Client: Which surface of the target does this minibinder cover?

Consultant: It covers several strands and their neighbouring loops on a PEP-CTERM protein-sorting domain-containing protein from Edaphobacter, where aromatic side chains lie among glycines, serines and acidic residues. All structures and binding outcomes here are computed rather than measured.

Client: The target sequence is: MKLGRFACLLALPAALTLTTLAAHADTFDWSLTGPAASLGGFPGTGSGTLTATQSTGDEWVINSITGTFDDSAITGLVKFEFSDNLLFPNSTFLDTDGLGFETANGTEVNVWSAYAPGSTDITPGNNYSEIVSGSGFGVGTFSLTPVAATPEPSTLVLFGTGLLSAAGVARRRSLRS

The 66-residue starting binder is: RVLMVIPLYDGFNAFLELDDGTVVAAKFKYDDPDEPPRYVVYNLTAGSRIEEPSDELLQLFLDAAA

Here is the predicted structure of the unmutated complex.
């Protein structure tokens, strides 16, 4: 069916475009690092991504968190030890109530900043604290880096694959010419 | 004895060593002047939360942060 071939190709790029235009919360890379726990450092460490939506000014509400913590998968946000799950990307990253999450092995974690949101007098190093359920309480570094607004590699690959597929069909027809 | 106090803008964190060698830590928050301070207390030696800390223990933390 001649119309079905063209409609299918046209529908595929349109569907991919609509998928990539879906509403999106901003994404950040996060990490927990620091000195060894035996030196008063974080009882556990980890890294991953989180998403957040701006509420007011530099205050953002964290919507989701993924990654690993001590080699266990993070399963979601929780309210643990006063965590409020607010993010301050342009100042202290967290407030004094901080971020709470749980892992697949049942561990709960709260990380918070010693400083008020908007503070510019932040001493580098161990300006964050961490509580880990069943483990301990220590100090270290929480890092937060925005993921650039440019399209993600998977989006570019999906978009490029769609264009290559469309171009391949068109090339096959024009190749006979 | 007091091992460490970390001032927060609306409270403190503190780490204490008790007379029996037990290490405890707490986070205290004074973010509502009309309510008592919020707190969590951990026995770091046991790796567990102290759900209802004694008034004596709470006062040790408050004295450490004074």
């Amino acid at each position: 069916m001649k119309l079905g071939r063209f409609a299918c190709l046209l529908a595929l790029p349109a569907a991919l475009t609509l998928t990539t235009l879906a509403a999106h919360a901003d994404t950040f890379d996060w990490s927990l690092t620091g000195p060894a726990a035996s030196l008063g450092g974080f009882p556990g460490t980890g890294s991953g991504t989180l998403t957040a939506t701006q509420s007011t000014g530099d205050e953002w509400v964290i919507n989701s968190i993924t990654g690993t913590f001590d080699d266990s998968a993070i399963t979601g946000l929780v309210k643990f030890e006063f965590s409020d799950n607010l993010l301050f990307p342009n100042s202290t990253f967290l407030d004094t109530d901080g971020l709470g999450f749980e892992t697949a092995n049942g561990t709960e974690v709260n990380v918070w900043s010693a400083y008020a949101p908007g503070s510019t007098d932040i001493t580098p190093g161990n300006n964050y604290s961490e509580i880990v359920s069943g483990s301990g309480f220590g100090v270290g570094t929480f890092s937060l880096t925005p993921v650039a607004a440019t399209p993600e590699p998977s989006t570019l690959v999906l978009f490029g694959t769609g264009l290559l597929s469309a171009a391949g069909v068109a090339r096959r027809r024009s190749l006979r010419s | 004895r007091v091992l460490m106090v970390i001032p927060l803008y609306d409270g403190f964190n503190a780490f204490l060593e008790l007379d029996d060698g037990t290490v405890v830590a707490a986070k205290f928050k004074y973010d509502d002047p009309d309510e008592p301070p919020r707190y969590v207390v951990y026995n770091l030696t046991a790796g567990s939360r102290i759900e209802e800390p004694s008034d004596e223990l709470l006062q040790l933390f408050l004295d450490a942060a004074a």

The first candidate changes binder leucine 8 to serine and valine 40 to serine. What happens?

Consultant: Predicted binding is reduced. In the starting binder, loop residue Leu8 rests against the target's Thr96 and Ala114, and Val40 on strand 4 against its Glu81 and Phe82. Small, polar serines probably cover these patches poorly, but the candidate has no reliable pose to inspect. The start remains the incumbent, our best design so far.

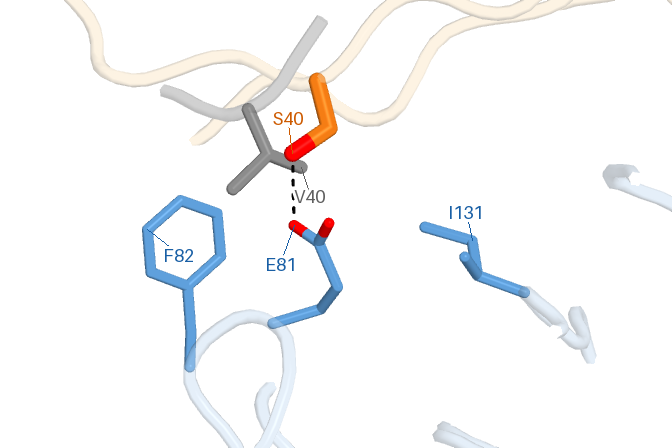
Valine 40 to serine, with the old side chain gray, the new one orange, and target Glu81, Phe82 and Ile131 blue. Throughout, dashed lines are the polar contacts of just the one model drawn; the discussion ignores those that don't recur across predictions.

Client: What about aspartate 31 to leucine with arginine 49 to glutamate?

Consultant: The pair is predicted to diminish binding, so it is dropped. Its placement is uncertain. Removing binder Asp31 should ease repulsion from target Asp97, but Arg49 forms a salt bridge with target Glu81, and glutamate would replace that attraction with like charges.

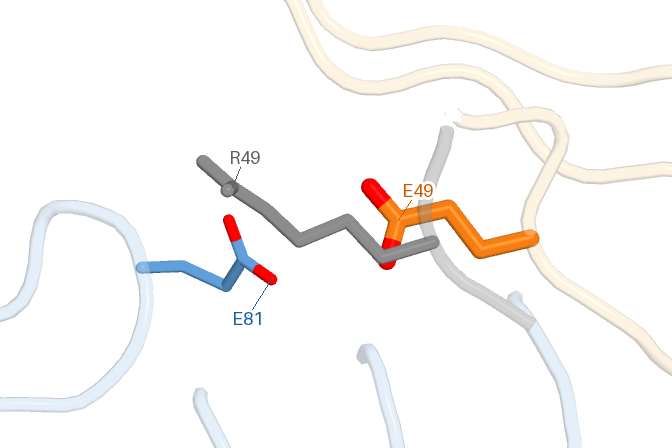
Arginine 49 to glutamate, with target Glu81.

Client: And phenylalanine 15 to tryptophan with glycine 47 to arginine?

Consultant: Predicted binding is improved, giving a new incumbent. On binder strand 2, Phe15 lies against target Phe137; the larger Trp15 also reaches Gly138 and Val139 and hydrogen-bonds to the Phe137 backbone. Binder Arg47 settles against target Ser135, which glycine only grazes. Either mutation could be responsible, and the gain comes despite binder Asn13 losing its hydrogen bond to target Trp112.

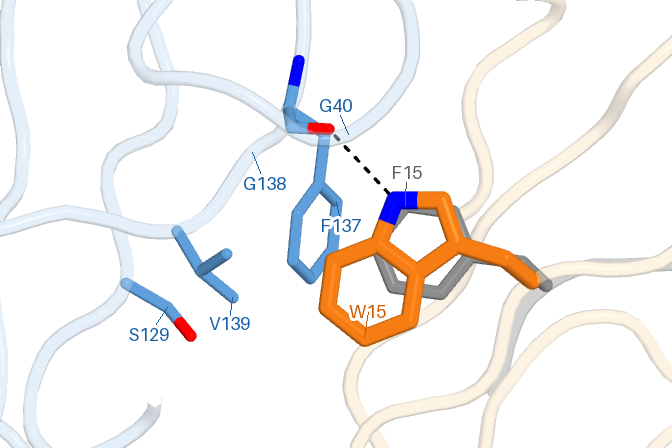
Phenylalanine 15 to tryptophan, with target Phe137, Gly138 and Val139.

Client: How does asparagine 13 to glutamate with leucine 60 to glutamine fare?

Consultant: It is predicted to boost binding, and both mutations stay. Binder Glu13 keeps asparagine's hydrogen bond to target Ser129 and restores the one to Trp112, as suits a carboxylate facing two donors. Binder Lys27 meanwhile trades hydrogen bonds with target Glu81 and Asn110 for one to the Thr96 backbone. Position 60, in the binder's helix, makes no lasting target contact, though its contribution cannot be excluded.

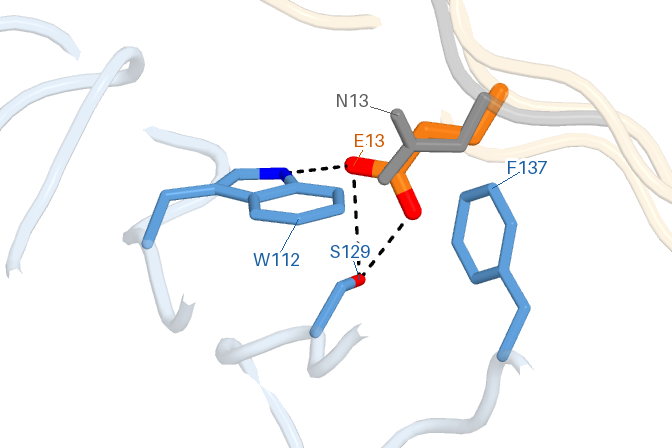
Asparagine 13 to glutamate, with target Trp112, Ser129 and Phe137.

Client: What does proline 7 to arginine do alone?

Consultant: It improves predicted binding and joins the incumbent. Either residue on binder strand 1 only brushes target Ala114. Binder Val40 regains a contact with target Glu81, but the contacts offer no clear explanation.

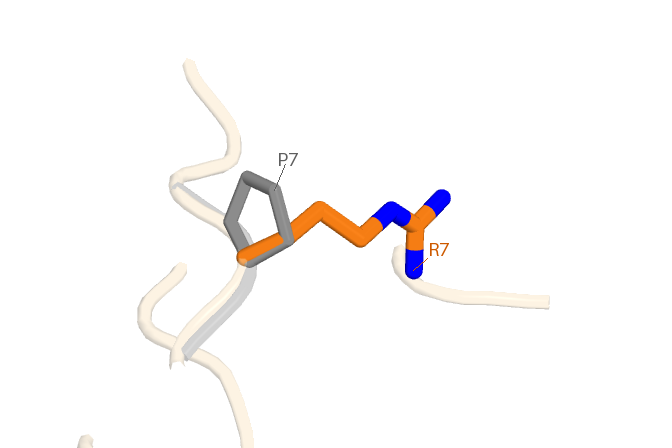
Proline 7 to arginine, with no target residue near enough to draw.

Client: Suppose we change alanine 25 to phenylalanine and leucine 44 to methionine?

Consultant: Predicted binding is greatly reduced, and the incumbent stands. Binder Ala25 and Leu44 both touch target Phe137. A bulky ring replacing alanine may crowd that spot, but there is no dependable pose, and methionine may share the blame.

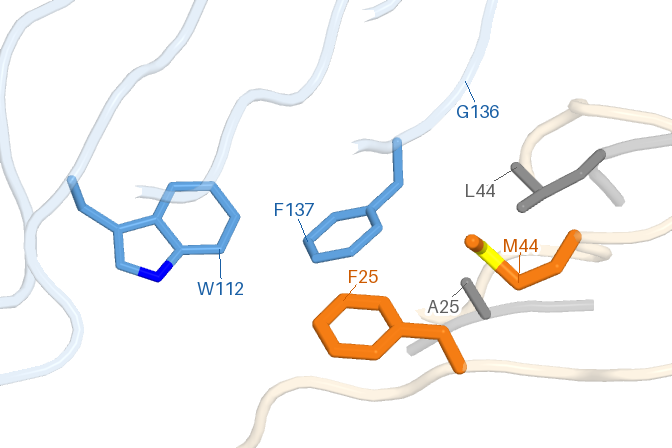
Alanine 25 to phenylalanine and leucine 44 to methionine, with target Trp112, Gly136 and Phe137.

Client: What of isoleucine 6 to leucine with lysine 27 to arginine?

Consultant: This candidate is predicted to diminish binding sharply and is set aside. Like lysine, binder Arg27 lies against target Phe82, Trp112 and Phe137 and bonds to the Thr96 backbone, while position 6 stays peripheral. Binder Asp10 now sits near the like-charged target Asp97, but the contacts hardly explain so large a loss.

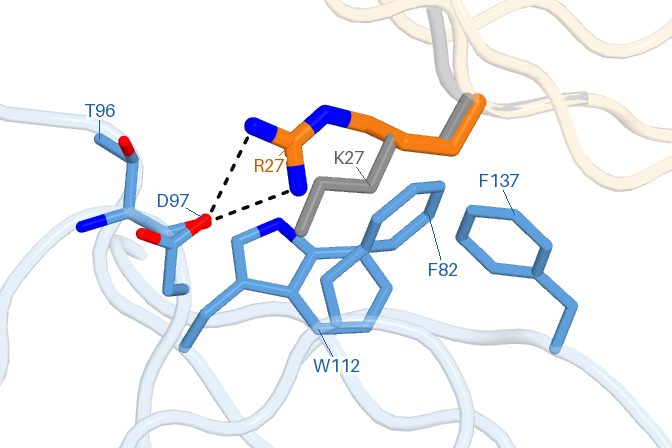
Lysine 27 to arginine, with target Phe82, Thr96, Asp97, Trp112 and Phe137.

Client: And arginine 49 to phenylalanine by itself?

Consultant: Predicted binding is much reduced, so Arg49 stays. No trustworthy pose emerges, but a neutral ring cannot form the salt bridge from binder strand 5 to target Glu81. As the mutation is isolated, it suggests that this charge pairing matters.

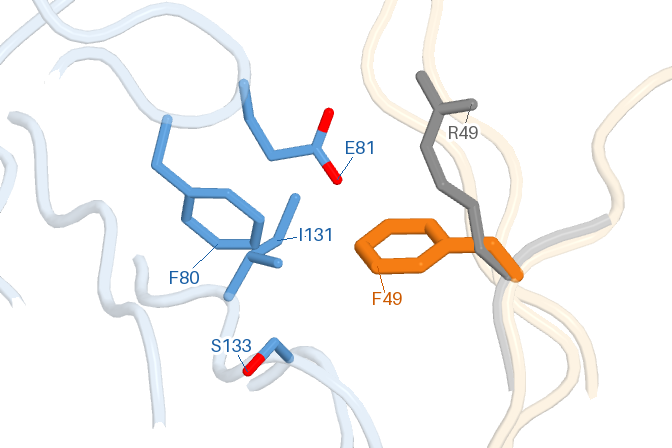
Arginine 49 to phenylalanine, laid onto the incumbent's pose, with target Phe80, Glu81, Ile131 and Ser133.

Client: How about tryptophan 15 to leucine with tyrosine 42 to phenylalanine?

Consultant: Together they strongly diminish predicted binding, and neither is kept. Binder Leu15 touches target Leu39 and Phe137 but gives up Gly138, Val139 and the backbone hydrogen bond. Binder Phe42 still meets target Glu81 and Ile131, yet lacks the hydroxyl that bonds to Glu81. Either loss could matter.

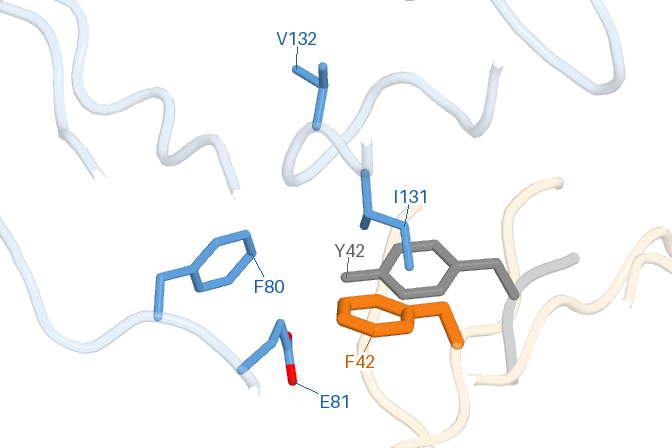
Tyrosine 42 to phenylalanine, with target Glu81 and Ile131.

Client: What follows from tyrosine 9 to glycine and leucine 44 to glutamine?

Consultant: Predicted binding is improved, and this becomes the incumbent. In a binder loop, Gln44 keeps leucine's contacts with target Gly136 and Phe137 and hydrogen-bonds to the Phe137 backbone, as Trp15 ceases to. Binder Gly9 loses tyrosine's contact with target Ala116 and its backbone bond to Ala114. Elsewhere, binder Leu8, Trp15 and Tyr42 gain contact with target Thr96, Gly40 and Phe137 respectively, so the benefit may be spread across the interface.

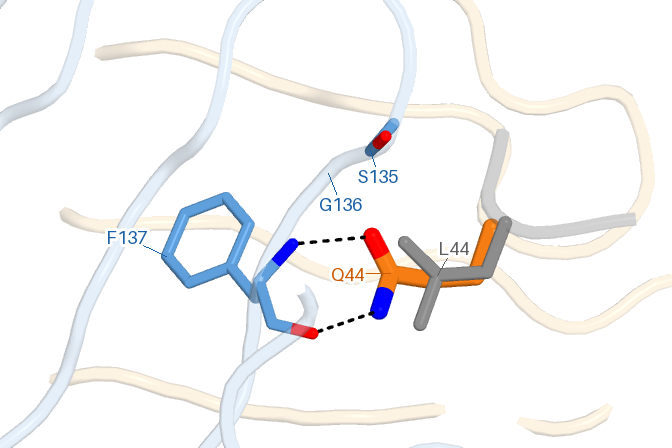
Leucine 44 to glutamine, with target Ser135, Gly136 and Phe137.

Client: And arginine 38 to lysine with arginine 47 to lysine?

Consultant: Predicted binding is essentially unchanged, and the incumbent keeps its arginines. Binder Lys47 still touches target Ser135. Binder Lys38 stays against target Phe82, losing both the salt bridge to Asp97 and an unfavorable approach to Lys79, effects that may cancel.

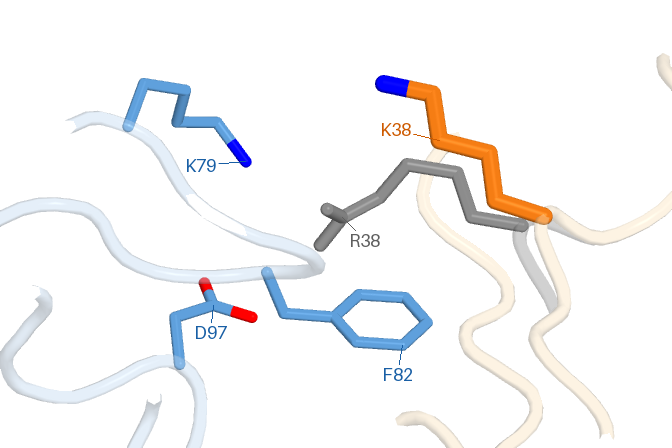
Arginine 38 to lysine, with target Lys79, Phe82 and Asp97.

Client: What does glutamate 13 to aspartate do?

Consultant: It is predicted to diminish binding greatly, so glutamate stays. Binder Asp13 keeps the hydrogen bonds to target Trp112 and Ser129, while binder Trp15 shifts from target Gly40 and Gly138 to Val139. Perhaps a shorter side chain makes those bonds only by disturbing the neighbouring fit.

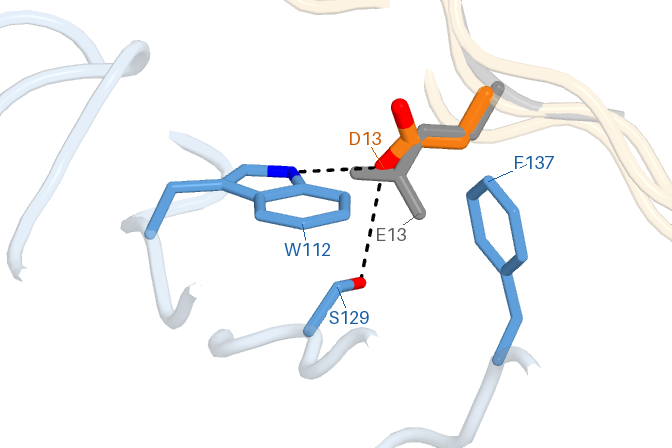
Glutamate 13 to aspartate, with target Trp112, Ser129 and Phe137.

Client: And glutamate 13 to isoleucine with glutamine 44 to threonine?

Consultant: Predicted binding is severely reduced, and both are discarded. Binder Ile13 touches target Trp112 and Phe137, but its side chain cannot hydrogen-bond. Binder Thr44 meets target Gly40 instead of Gly136 and Phe137, losing the backbone bond. The missing polar contacts are a plausible cause.

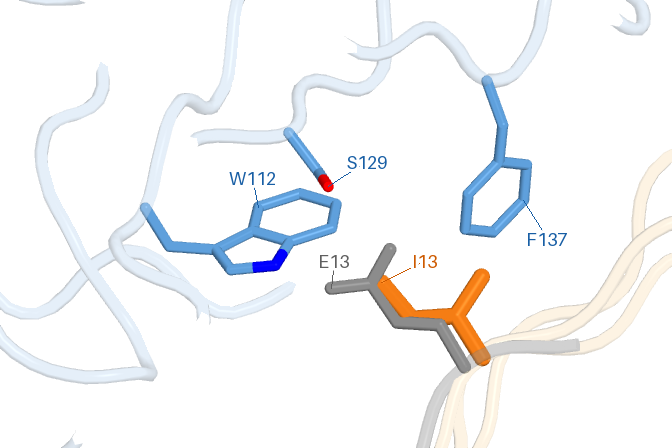
Glutamate 13 to isoleucine, with target Trp112, Ser129 and Phe137.

Client: How does leucine 8 to glycine with arginine 38 to proline compare?

Consultant: Its predicted binding is far below the incumbent's, which stands. Binder Gly8 loses target Thr96 and scarcely reaches Ala114. Binder Pro38 retains target Phe82 but not the Asp97 salt bridge, and proline may also distort strand 4.

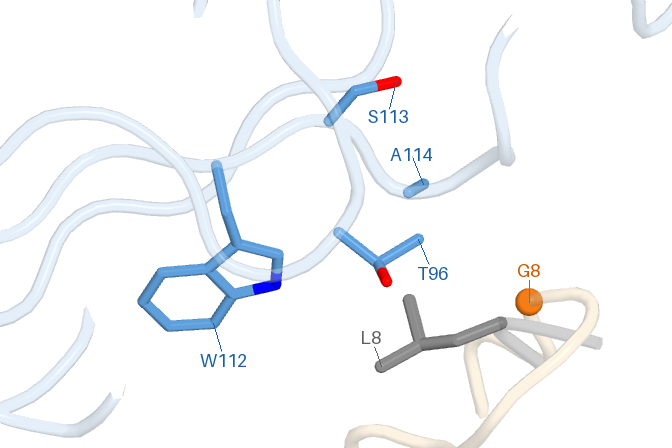
Leucine 8 to glycine, with target Thr96 and Ala114.

Client: What about arginine 7 to glutamine with tyrosine 42 to arginine?

Consultant: These are predicted to diminish binding steeply, so neither stays. Binder position 7 still just skims target Ala114. Binder Arg42 loses target Gly136 but keeps Ile131 and Phe137, forms a salt bridge with Glu81 and bonds to the Ser135 backbone. Those contacts do not explain the loss; possibly a rigid ring fits better.

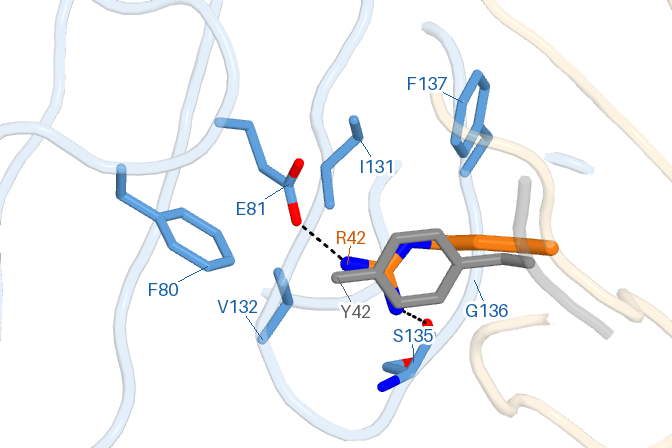
Tyrosine 42 to arginine, with target Glu81, Ile131, Ser135, Gly136 and Phe137.

Client: And arginine 7 to proline with alanine 26 to glycine?

Consultant: Predicted binding is about unchanged, leaving the incumbent in place. Both binder positions remain marginal to the interface. Binder Asp10 loses its hydrogen bond to target Thr96, while binder Asp31 escapes the like charge of target Asp97. Why restoring proline costs nothing evident here is unclear.

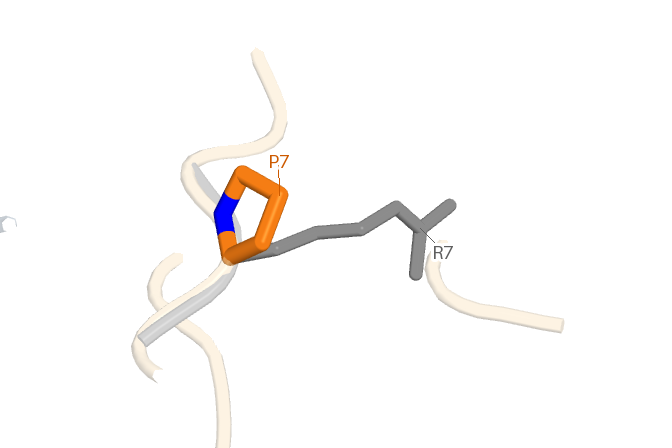
Arginine 7 to proline, with no target residue near enough to draw.

Client: Which design is best overall?

Consultant: The incumbent, whose predicted binding is greatly improved over the start. It carries Arg7, Gly9, Glu13, Trp15, Gln44, Arg47 and Gln60.

Its sequence is: RVLMVIRLGDGFEAWLELDDGTVVAAKFKYDDPDEPPRYVVYNQTARSRIEEPSDELLQQFLDAAA

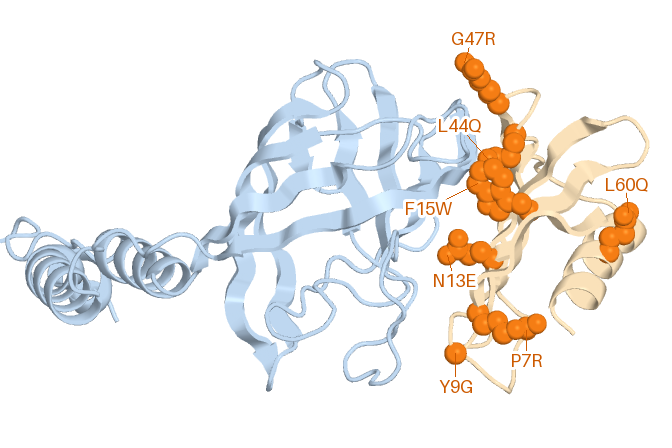
The final complex, with the target pale blue, the binder pale orange and side chains differing from the start as orange spheres.

Client: So what does this target want from a binder?

Consultant: The predictions favor covering its Phe82, Trp112 and Phe137 with side chains that combine packing with polar contacts. On the binder, that means glutamate at 13, reaching target Trp112 and Ser129, and lysine at 27, lying among the rings. Around target Phe137 they favor the binder's broad Trp15, small Ala25, hydroxyl-bearing Tyr42 and hydrogen-bonding Gln44. They also favor positive charge facing the acidic loops, with binder Arg49 at target Glu81 and Lys29 at Asp97, and hydrophobic cover from binder Leu8 and Val40.

Of these, only Glu13 and Arg49 are supported by single mutations; Lys29 is never varied, and the others rest on pairs. The predictions tolerate lysines at binder positions 38 and 47 together. They argue against shortening Glu13 or removing the positive charge at 49 and, less certainly, against bulk at 25, arginine at 27 or 42, and smaller side chains at 8 or 15.